Engineer: The target is the HmuY protein from Bacteroidota: MNYKTKLNVALLFLASLSITACNDDDDKEPVKLTATEVTDLNSESTTKFTLFSFKSNAVVANTDSISTQWDIGFRGTTLILNGGTSGPGQAQGQIVSGIFDELTEAPETGFVSDATAGKAITGSNGWYTYTGTTSVPNHAILPIAGKIIVVKTADGKYAKLEIISYYKGNPSTTTAEFADLATRPLARYFTFRFIYQPDGTRNFEMTNE

The starting minibinder is: DDDDDDLEEFENMTFDDFLDLFDYIAEEGSKEEFEKAMKQFMKVSEKKPPDEPDEFDEIEDRAYKAFAKRQ

A model of the two together, with the target as the first chain:
Amino acid sequence: MNYKTKLNVALLFLASLSITACNDDDDKEPVKLTATEVTDLNSESTTKFTLFSFKSNAVVANTDSISTQWDIGFRGTTLILNGGTSGPGQAQGQIVSGIFDELTEAPETGFVSDATAGKAITGSNGWYTYTGTTSVPNHAILPIAGKIIVVKTADGKYAKLEIISYYKGNPSTTTAEFADLATRPLARYFTFRFIYQPDGTRNFEMTNE
Amino acid sequence: DDDDDDLEEFENMTFDDFLDLFDYIAEEGSKEEFEKAMKQFMKVSEKKPPDEPDEFDEIEDRAYKAFAKRQ
Repeated sequence: MNYKTKLNVALLFLASLSITACNDDDDKEPVKLTATEVTDLNSESTTKFTLFSFKSNAVVANTDSISTQWDIGFRGTTLILNGGTSGPGQAQGQIVSGIFDELTEAPETGFVSDATAGKAITGSNGWYTYTGTTSVPNHAILPIAGKIIVVKTADGKYAKLEIISYYKGNPSTTTAEFADLATRPLARYFTFRFIYQPDGTRNFEMTNE
Repeated sequence: DDDDDDLEEFENMTFDDFLDLFDYIAEEGSKEEFEKAMKQFMKVSEKKPPDEPDEFDEIEDRAYKAFAKRQ
């Protein structure tokens, strides 16, 4: 009698194990990846970074700057990542040359943290050209075609982004309006597009809809 | 003087345009570029309404420190 009762309890435990496995297979499903565009992200502050999360596709308040909720910060032409000397996260970055849509995988190596010696993502070694005083347009910040910013995010995932414009409204930069500083649209309004891979792999392959 | 004629190169530059120029100079600029930009920035700041002098002082200080860090 006692052994049959104990065996019945043991069989009930074995029967319950099969139910819990069905609820947690999201990690094995293919992640649908599409590029997300952010338009006119305001970075006008001269003292504070505009903090951004790829995961949430949103600005993070500066009151949360000492957190892992943000990945990348914008202040004028200065880009910071949430890691190293710039934040408490583990973010690192690098720039890859190529076509944004053709970069199907984050590199395995080459990531660096923001450091006292410099930021992971910098100016002429980074995302923009400064046109200087003798060019038309003069004194312009122009994103470099084919520079892809690849980020290990603060939460240990991967993203890539390309900066499309530094000017409000994503204007054409070859017009007379843009060439004239008096009529040029406001600087410090980032338009960029990005892919965030939430599954923790380095895969950036987009899925068609 | 001839140095004052450089105002055309910097004509209509905003406060933010000078910040971006200083950030570029801190990475890639020469001492001559820094001195020219700073001289012009100071002239532009003198023509601004007095209500803005603290922000200009902060920008000037930041630009000097960033360029000095390159040495």

Analyst: Every structure and binding outcome here is predicted, not measured.

Engineer: What do the binder mutations L19→V/I59→E, in helices 2 and 4, do?

Analyst: The modelled interaction gets far weaker. L19 rested against target T46 and R188, I59 grazed T46, and the variant has no reliable placement. A shorter side chain and a new charge may both spoil the packing around T46.

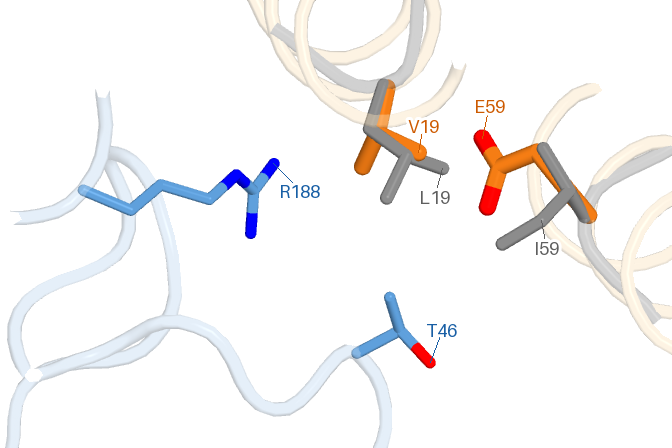
L19→V/I59→E overlaid on the earlier pose, with old side chains gray, new ones orange, and target T46 and R188 blue. In every panel, a dashed line is a polar contact in that particular model; the text counts only contacts that most of the models share.

Engineer: And D17→A/Y24→H, both in helix 2?

Analyst: That is far inferior to the start by the score. Position 17 still only brushes target L181, while H24 stays on target Y130 and adds a hydrogen bond to S124. However, binder N12 loses its packing on L181 and A182, and binder D16 its packing on R188, which may outweigh that bond.

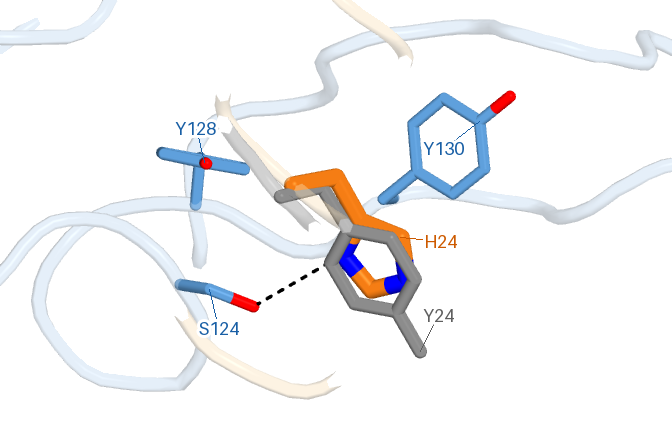
Y24→H beside target S124, Y128 and Y130.

Engineer: What about D16→E/E28→P, in the same helix?

Analyst: Predicted binding is much weaker, with no dependable pose. D16 had a salt bridge to target R188, and E28 a hydrogen bond to target S124. Proline cannot replace that bond and may distort the helix.

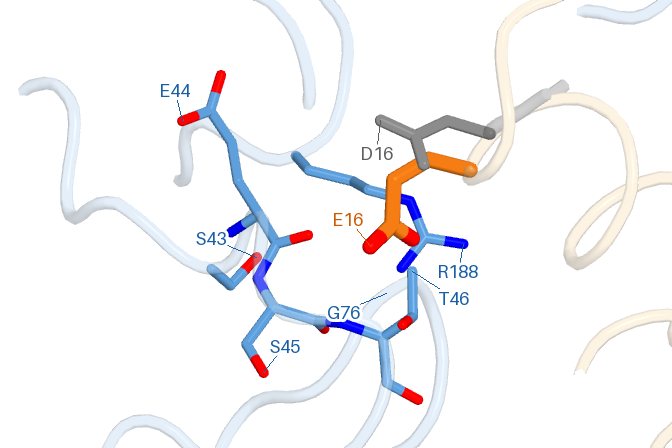
D16→E overlaid on the earlier pose, near target E44, T46 and R188.

Engineer: How does N12→M/E27→N, in helices 1 and 2, fare?

Analyst: It is inferior by the score. M12 lies against target L181 and A182 as asparagine did, and N27 firms up a faint contact with target S124. Binder E9 loses its backbone hydrogen bond to target H139, a possible cause.

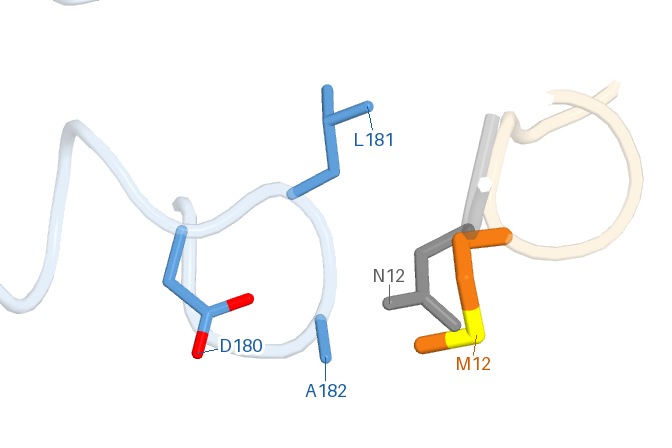
N12→M beside target D180, L181 and A182.

Engineer: And D16→Y/D17→E/E27→M/K69→E, across helices 2 and 4?

Analyst: The modelled interaction gets stronger, making this the best design so far. Y16 gives up the salt bridge but lies against target E44, T46 and R188, suggesting that a broad ring suits this patch. E17 and M27 only skim the target, and E69 loses lysine's hydrogen bond to the target T116 backbone. Binder E52 gains a hydrogen bond to target T47, while helix 1 sheds contacts. No mutation can take sole credit, and all four carry forward.

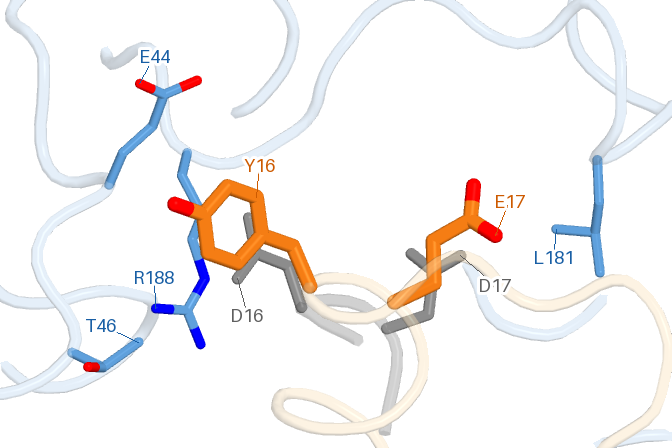
D16→Y/D17→E beside target E44, T46, L181 and R188.

Engineer: From there, what does E55→T/I59→N in helix 4 do?

Analyst: By the score it is far inferior, and its placement is uncertain. E55 hydrogen-bonded to target T46 and pressed against T46 and T47, with I59 also on T46. Threonine may fall short, and asparagine offers less nonpolar surface.

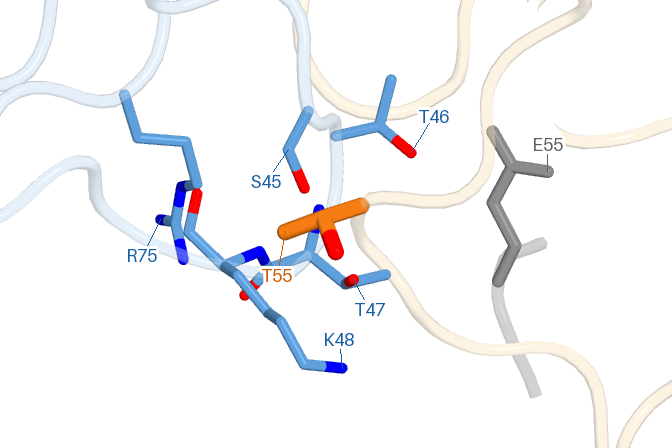
E55→T overlaid on the earlier pose, near target T46, T47 and K48.

Engineer: What about D20→S/Y24→L in helix 2?

Analyst: The predicted interaction weakens greatly, and no trustworthy pose emerges. D20 made a hydrogen bond to target Y166 and a salt bridge to R188, while Y24 lay against target S124 and Y130. Losing the charge, the ring or both probably matters.

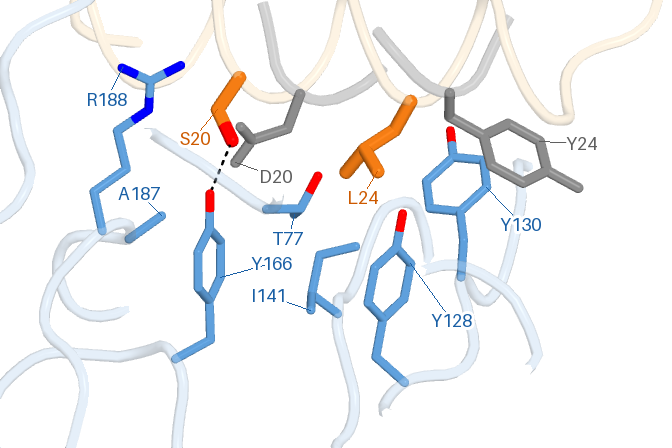
D20→S/Y24→L beside target Y130, Y166 and R188.

Engineer: And F15→I/E52→A, in helix 2 and a loop?

Analyst: This variant is far inferior by the score and cannot be placed reliably. F15 only grazed target T46, whereas E52 hydrogen-bonded to target T47 and paired with the charge of K48. Alanine can do neither, though replacing F15 could also disturb the binder's fold.

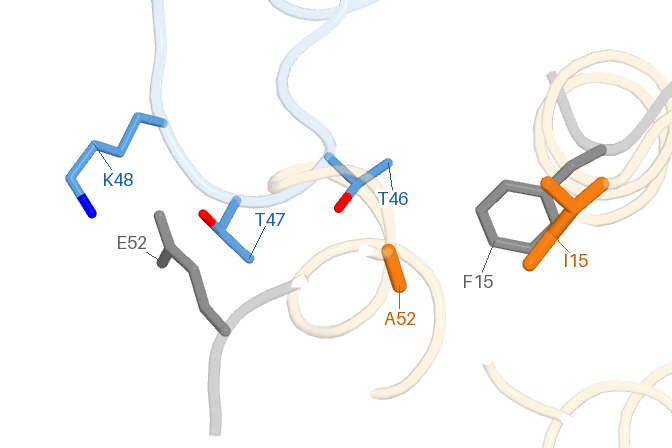
F15→I/E52→A overlaid on the earlier pose, near target T46, T47 and K48.

Engineer: What happens with N12→K/L21→E/Y24→H, in helices 1 and 2?

Analyst: Modelled binding gets much weaker, leaving the pose unresolved. N12 hardly reached target L181, but L21 and Y24 both leaned on target Y130. Its ring plausibly prefers less polar neighbours than glutamate and histidine.

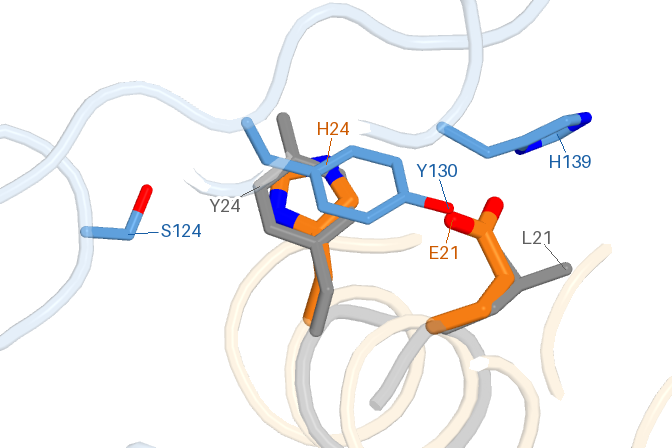
L21→E/Y24→H overlaid on the earlier pose, near target S124, Y130 and H139.

Engineer: And Y24→E/E52→D/E55→M/I59→N, spanning helix 2, the loop and helix 4?

Analyst: It is far inferior by the score, without a credible pose. The ring against target Y130 goes, the acid reaching T47 and K48 shortens, and the side chains that bonded to or covered T46 are replaced. Any of these could contribute.

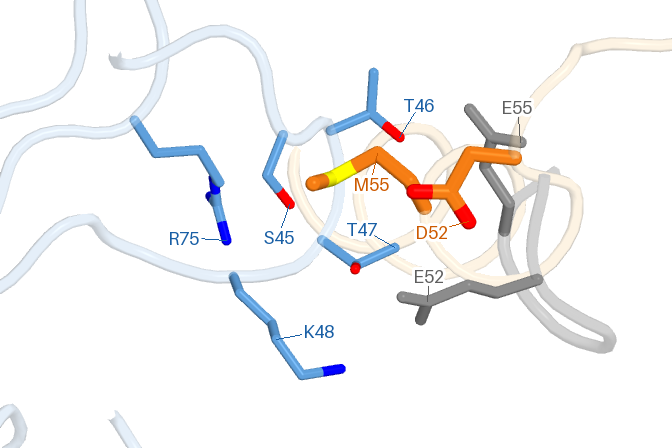
E52→D/E55→M overlaid on the earlier pose, near target T46, T47 and K48.

Engineer: How about F15→P/Y16→D/Y24→H/R62→Q, in helices 2 and 4?

Analyst: The computed interaction is far weaker, with no settled placement. The variant replaces Y16, which covered target E44, T46 and R188, Y24, which met S124 and Y130, and R62, which hydrogen-bonded to the T46 backbone. Proline may also reshape the start of helix 2.

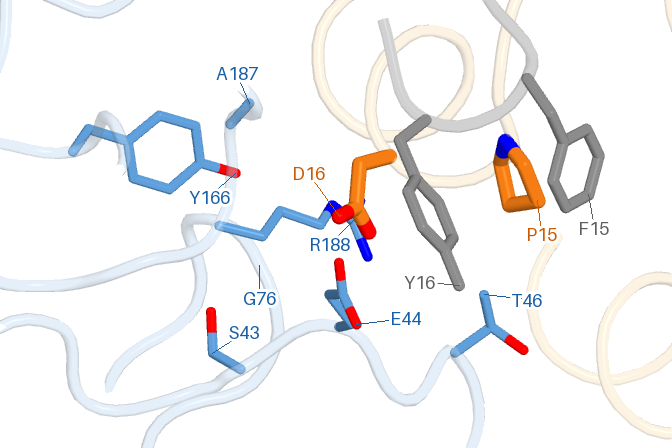
F15→P/Y16→D overlaid on the earlier pose, near target E44, T46 and R188.

Engineer: What does E9→S/L21→W, in helices 1 and 2, give?

Analyst: It is superior by the score and becomes the best design so far. E9 had no consistent contact, whereas S9 hydrogen-bonds to target H139. W21 keeps leucine's contact with target Y130 and also reaches H139, presumably through its larger surface. Binder N12 regains its packing on target L181. Either mutation may be responsible.

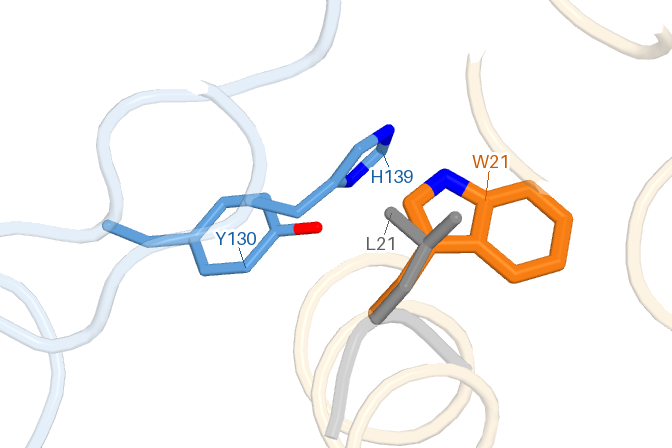
L21→W beside target Y130 and H139.

Engineer: And D5→S/Y24→F/E28→P/E55→V, across helices 1, 2 and 4?

Analyst: Predicted binding gets far weaker, and the pose is uncertain. D5 had no lasting contact, while Y24 and E28 both met target S124. Likely causes are proline within helix 2 and valine's inability to replace the E55 hydrogen bond to target T46.

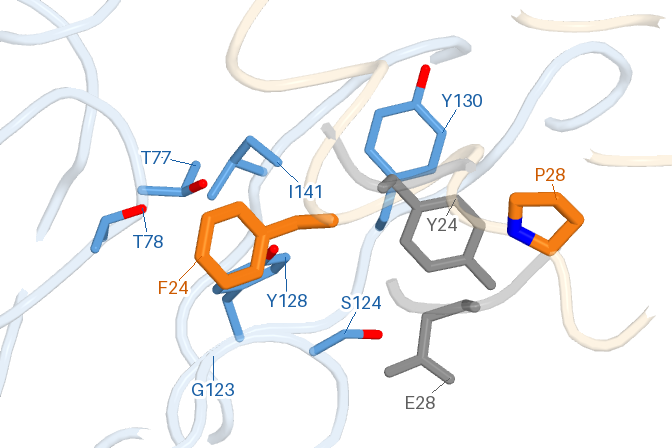
Y24→F/E28→P overlaid on the earlier pose, near target S124, Y128 and Y130.

Engineer: What about F10→L/Y24→F, in helices 1 and 2?

Analyst: It is about level by the score, so it is not carried forward. L10 brushes target H139, where F10 had no stable contact. F24 sits against target S124 and Y130 as tyrosine did, suggesting that the ring matters more than its hydroxyl.

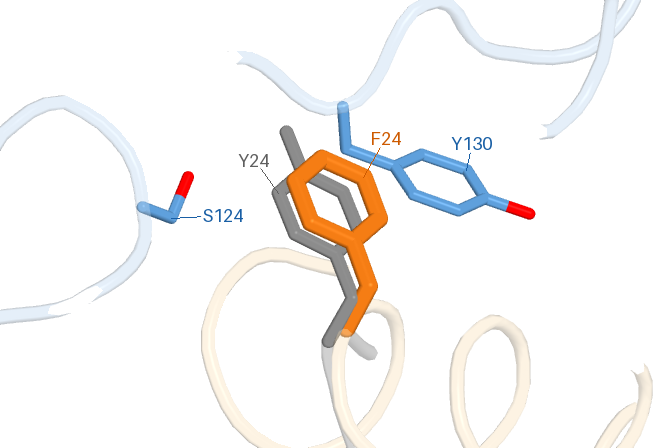
Y24→F beside target S124 and Y130.

Engineer: And D5→Q/D6→L/F10→L, all in helix 1?

Analyst: The modelled interaction strengthens, and this is now the best design so far. None of the old residues held a steady contact. Q5 now rests on target T133 and T134, L6 skims T133 and H139, and L10 has no regular partner. Binder S9 gains a hydrogen bond to target N138. Replacing the acids may help this helix settle against the target loop, but the effects are not separated.

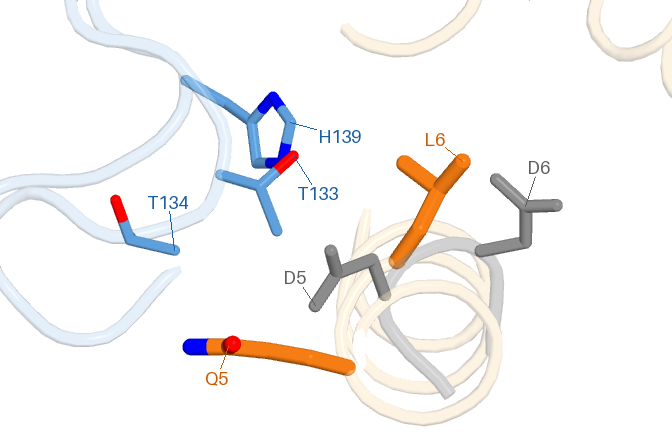
D5→Q/D6→L beside target T133, T134 and H139.

Engineer: How does W21→Y/M27→E in helix 2 compare?

Analyst: It is far inferior by the score. Y21 keeps the contact with target Y130 and adds H139, while E27 loses only a faint touch on target Y128, so local contacts explain little. Elsewhere, binder Q5 loses its packing on T133, and binder E52 and E55 their hydrogen bonds to T47 and T46, suggesting a wider shift.

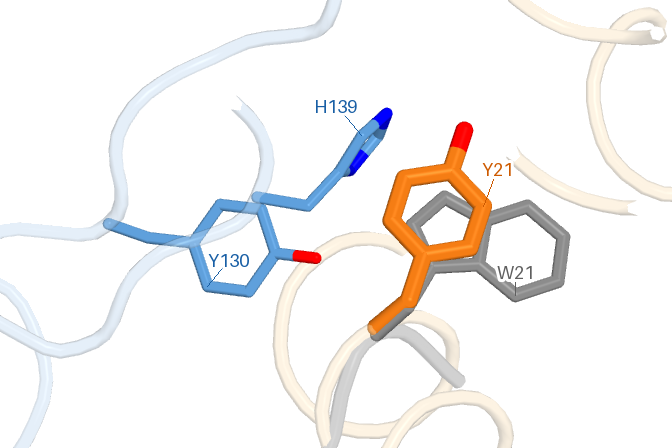
W21→Y beside target Y130 and H139.

Engineer: What about F15→V/D20→L/R62→P, in helices 2 and 4?

Analyst: The predicted interaction becomes much weaker, with no reliable pose. F15 was marginal at the interface, but leucine cannot reproduce D20's bonds to target Y166 and R188. Proline removes R62's bond to the target T46 backbone and may kink helix 4.

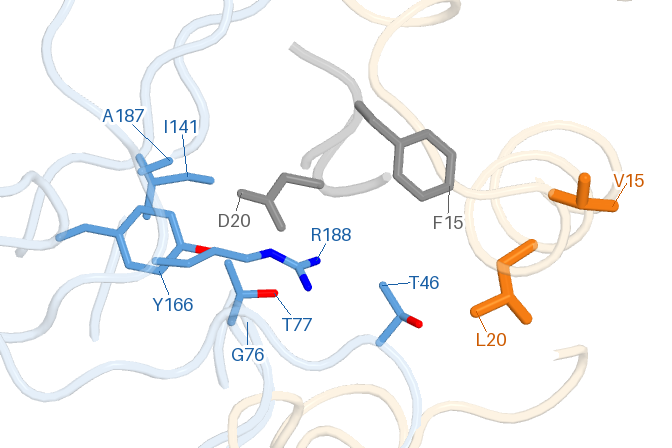
F15→V/D20→L overlaid on the earlier pose, near target T46, Y166 and R188.

Engineer: And W21→L/E55→D, in those same helices?

Analyst: By the score it is far inferior, and its placement is unresolved. W21 lay on target Y130, and E55 hydrogen-bonded to target T46. Earlier designs held a pose with L21, so aspartate's shorter reach is the likelier cause, though it is not isolated.

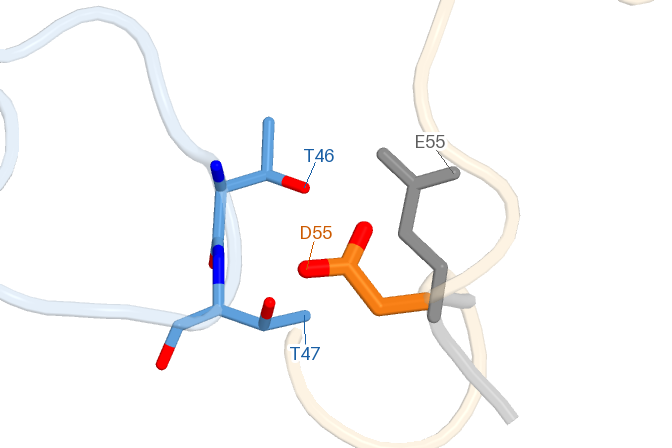
E55→D overlaid on the earlier pose, near target T46 and T47.

Engineer: Which design is best overall?

Analyst: The one carrying D5→Q/D6→L/E9→S/F10→L/D16→Y/D17→E/L21→W/E27→M/K69→E. It is far superior to the start by the score, and its interface is confidently predicted: DDDDQLLESLENMTFYEFLDWFDYIAMEGSKEEFEKAMKQFMKVSEKKPPDEPDEFDEIEDRAYKAFAERQ

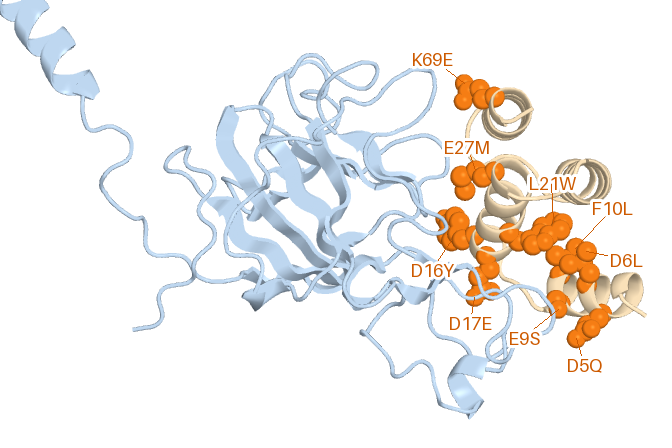
The whole final complex, with the target pale blue, the binder pale orange and side chains that differ from the start as orange spheres.

Engineer: So what does this target want from a binder?

Analyst: The predictions favor aromatic rings around an acid on helix 2: Y16 against target E44, T46 and R188, W21 and either tyrosine or phenylalanine at 24 against target Y130, and D20 bonding to target Y166 and R188. Around target T46 and T47, they favor the long polar side chains of binder E52, E55 and R62, with nonpolar L19 and I59 retained. On helix 1, neutral polar Q5 and S9 suit the target loop from T133 to H139.

Since the mutations came in groups, the cautions are inferences: avoid prolines in helices 2 and 4, histidine or non-aromatic residues at 24, and removing the acid at 20 or shortening those at 52 and 55.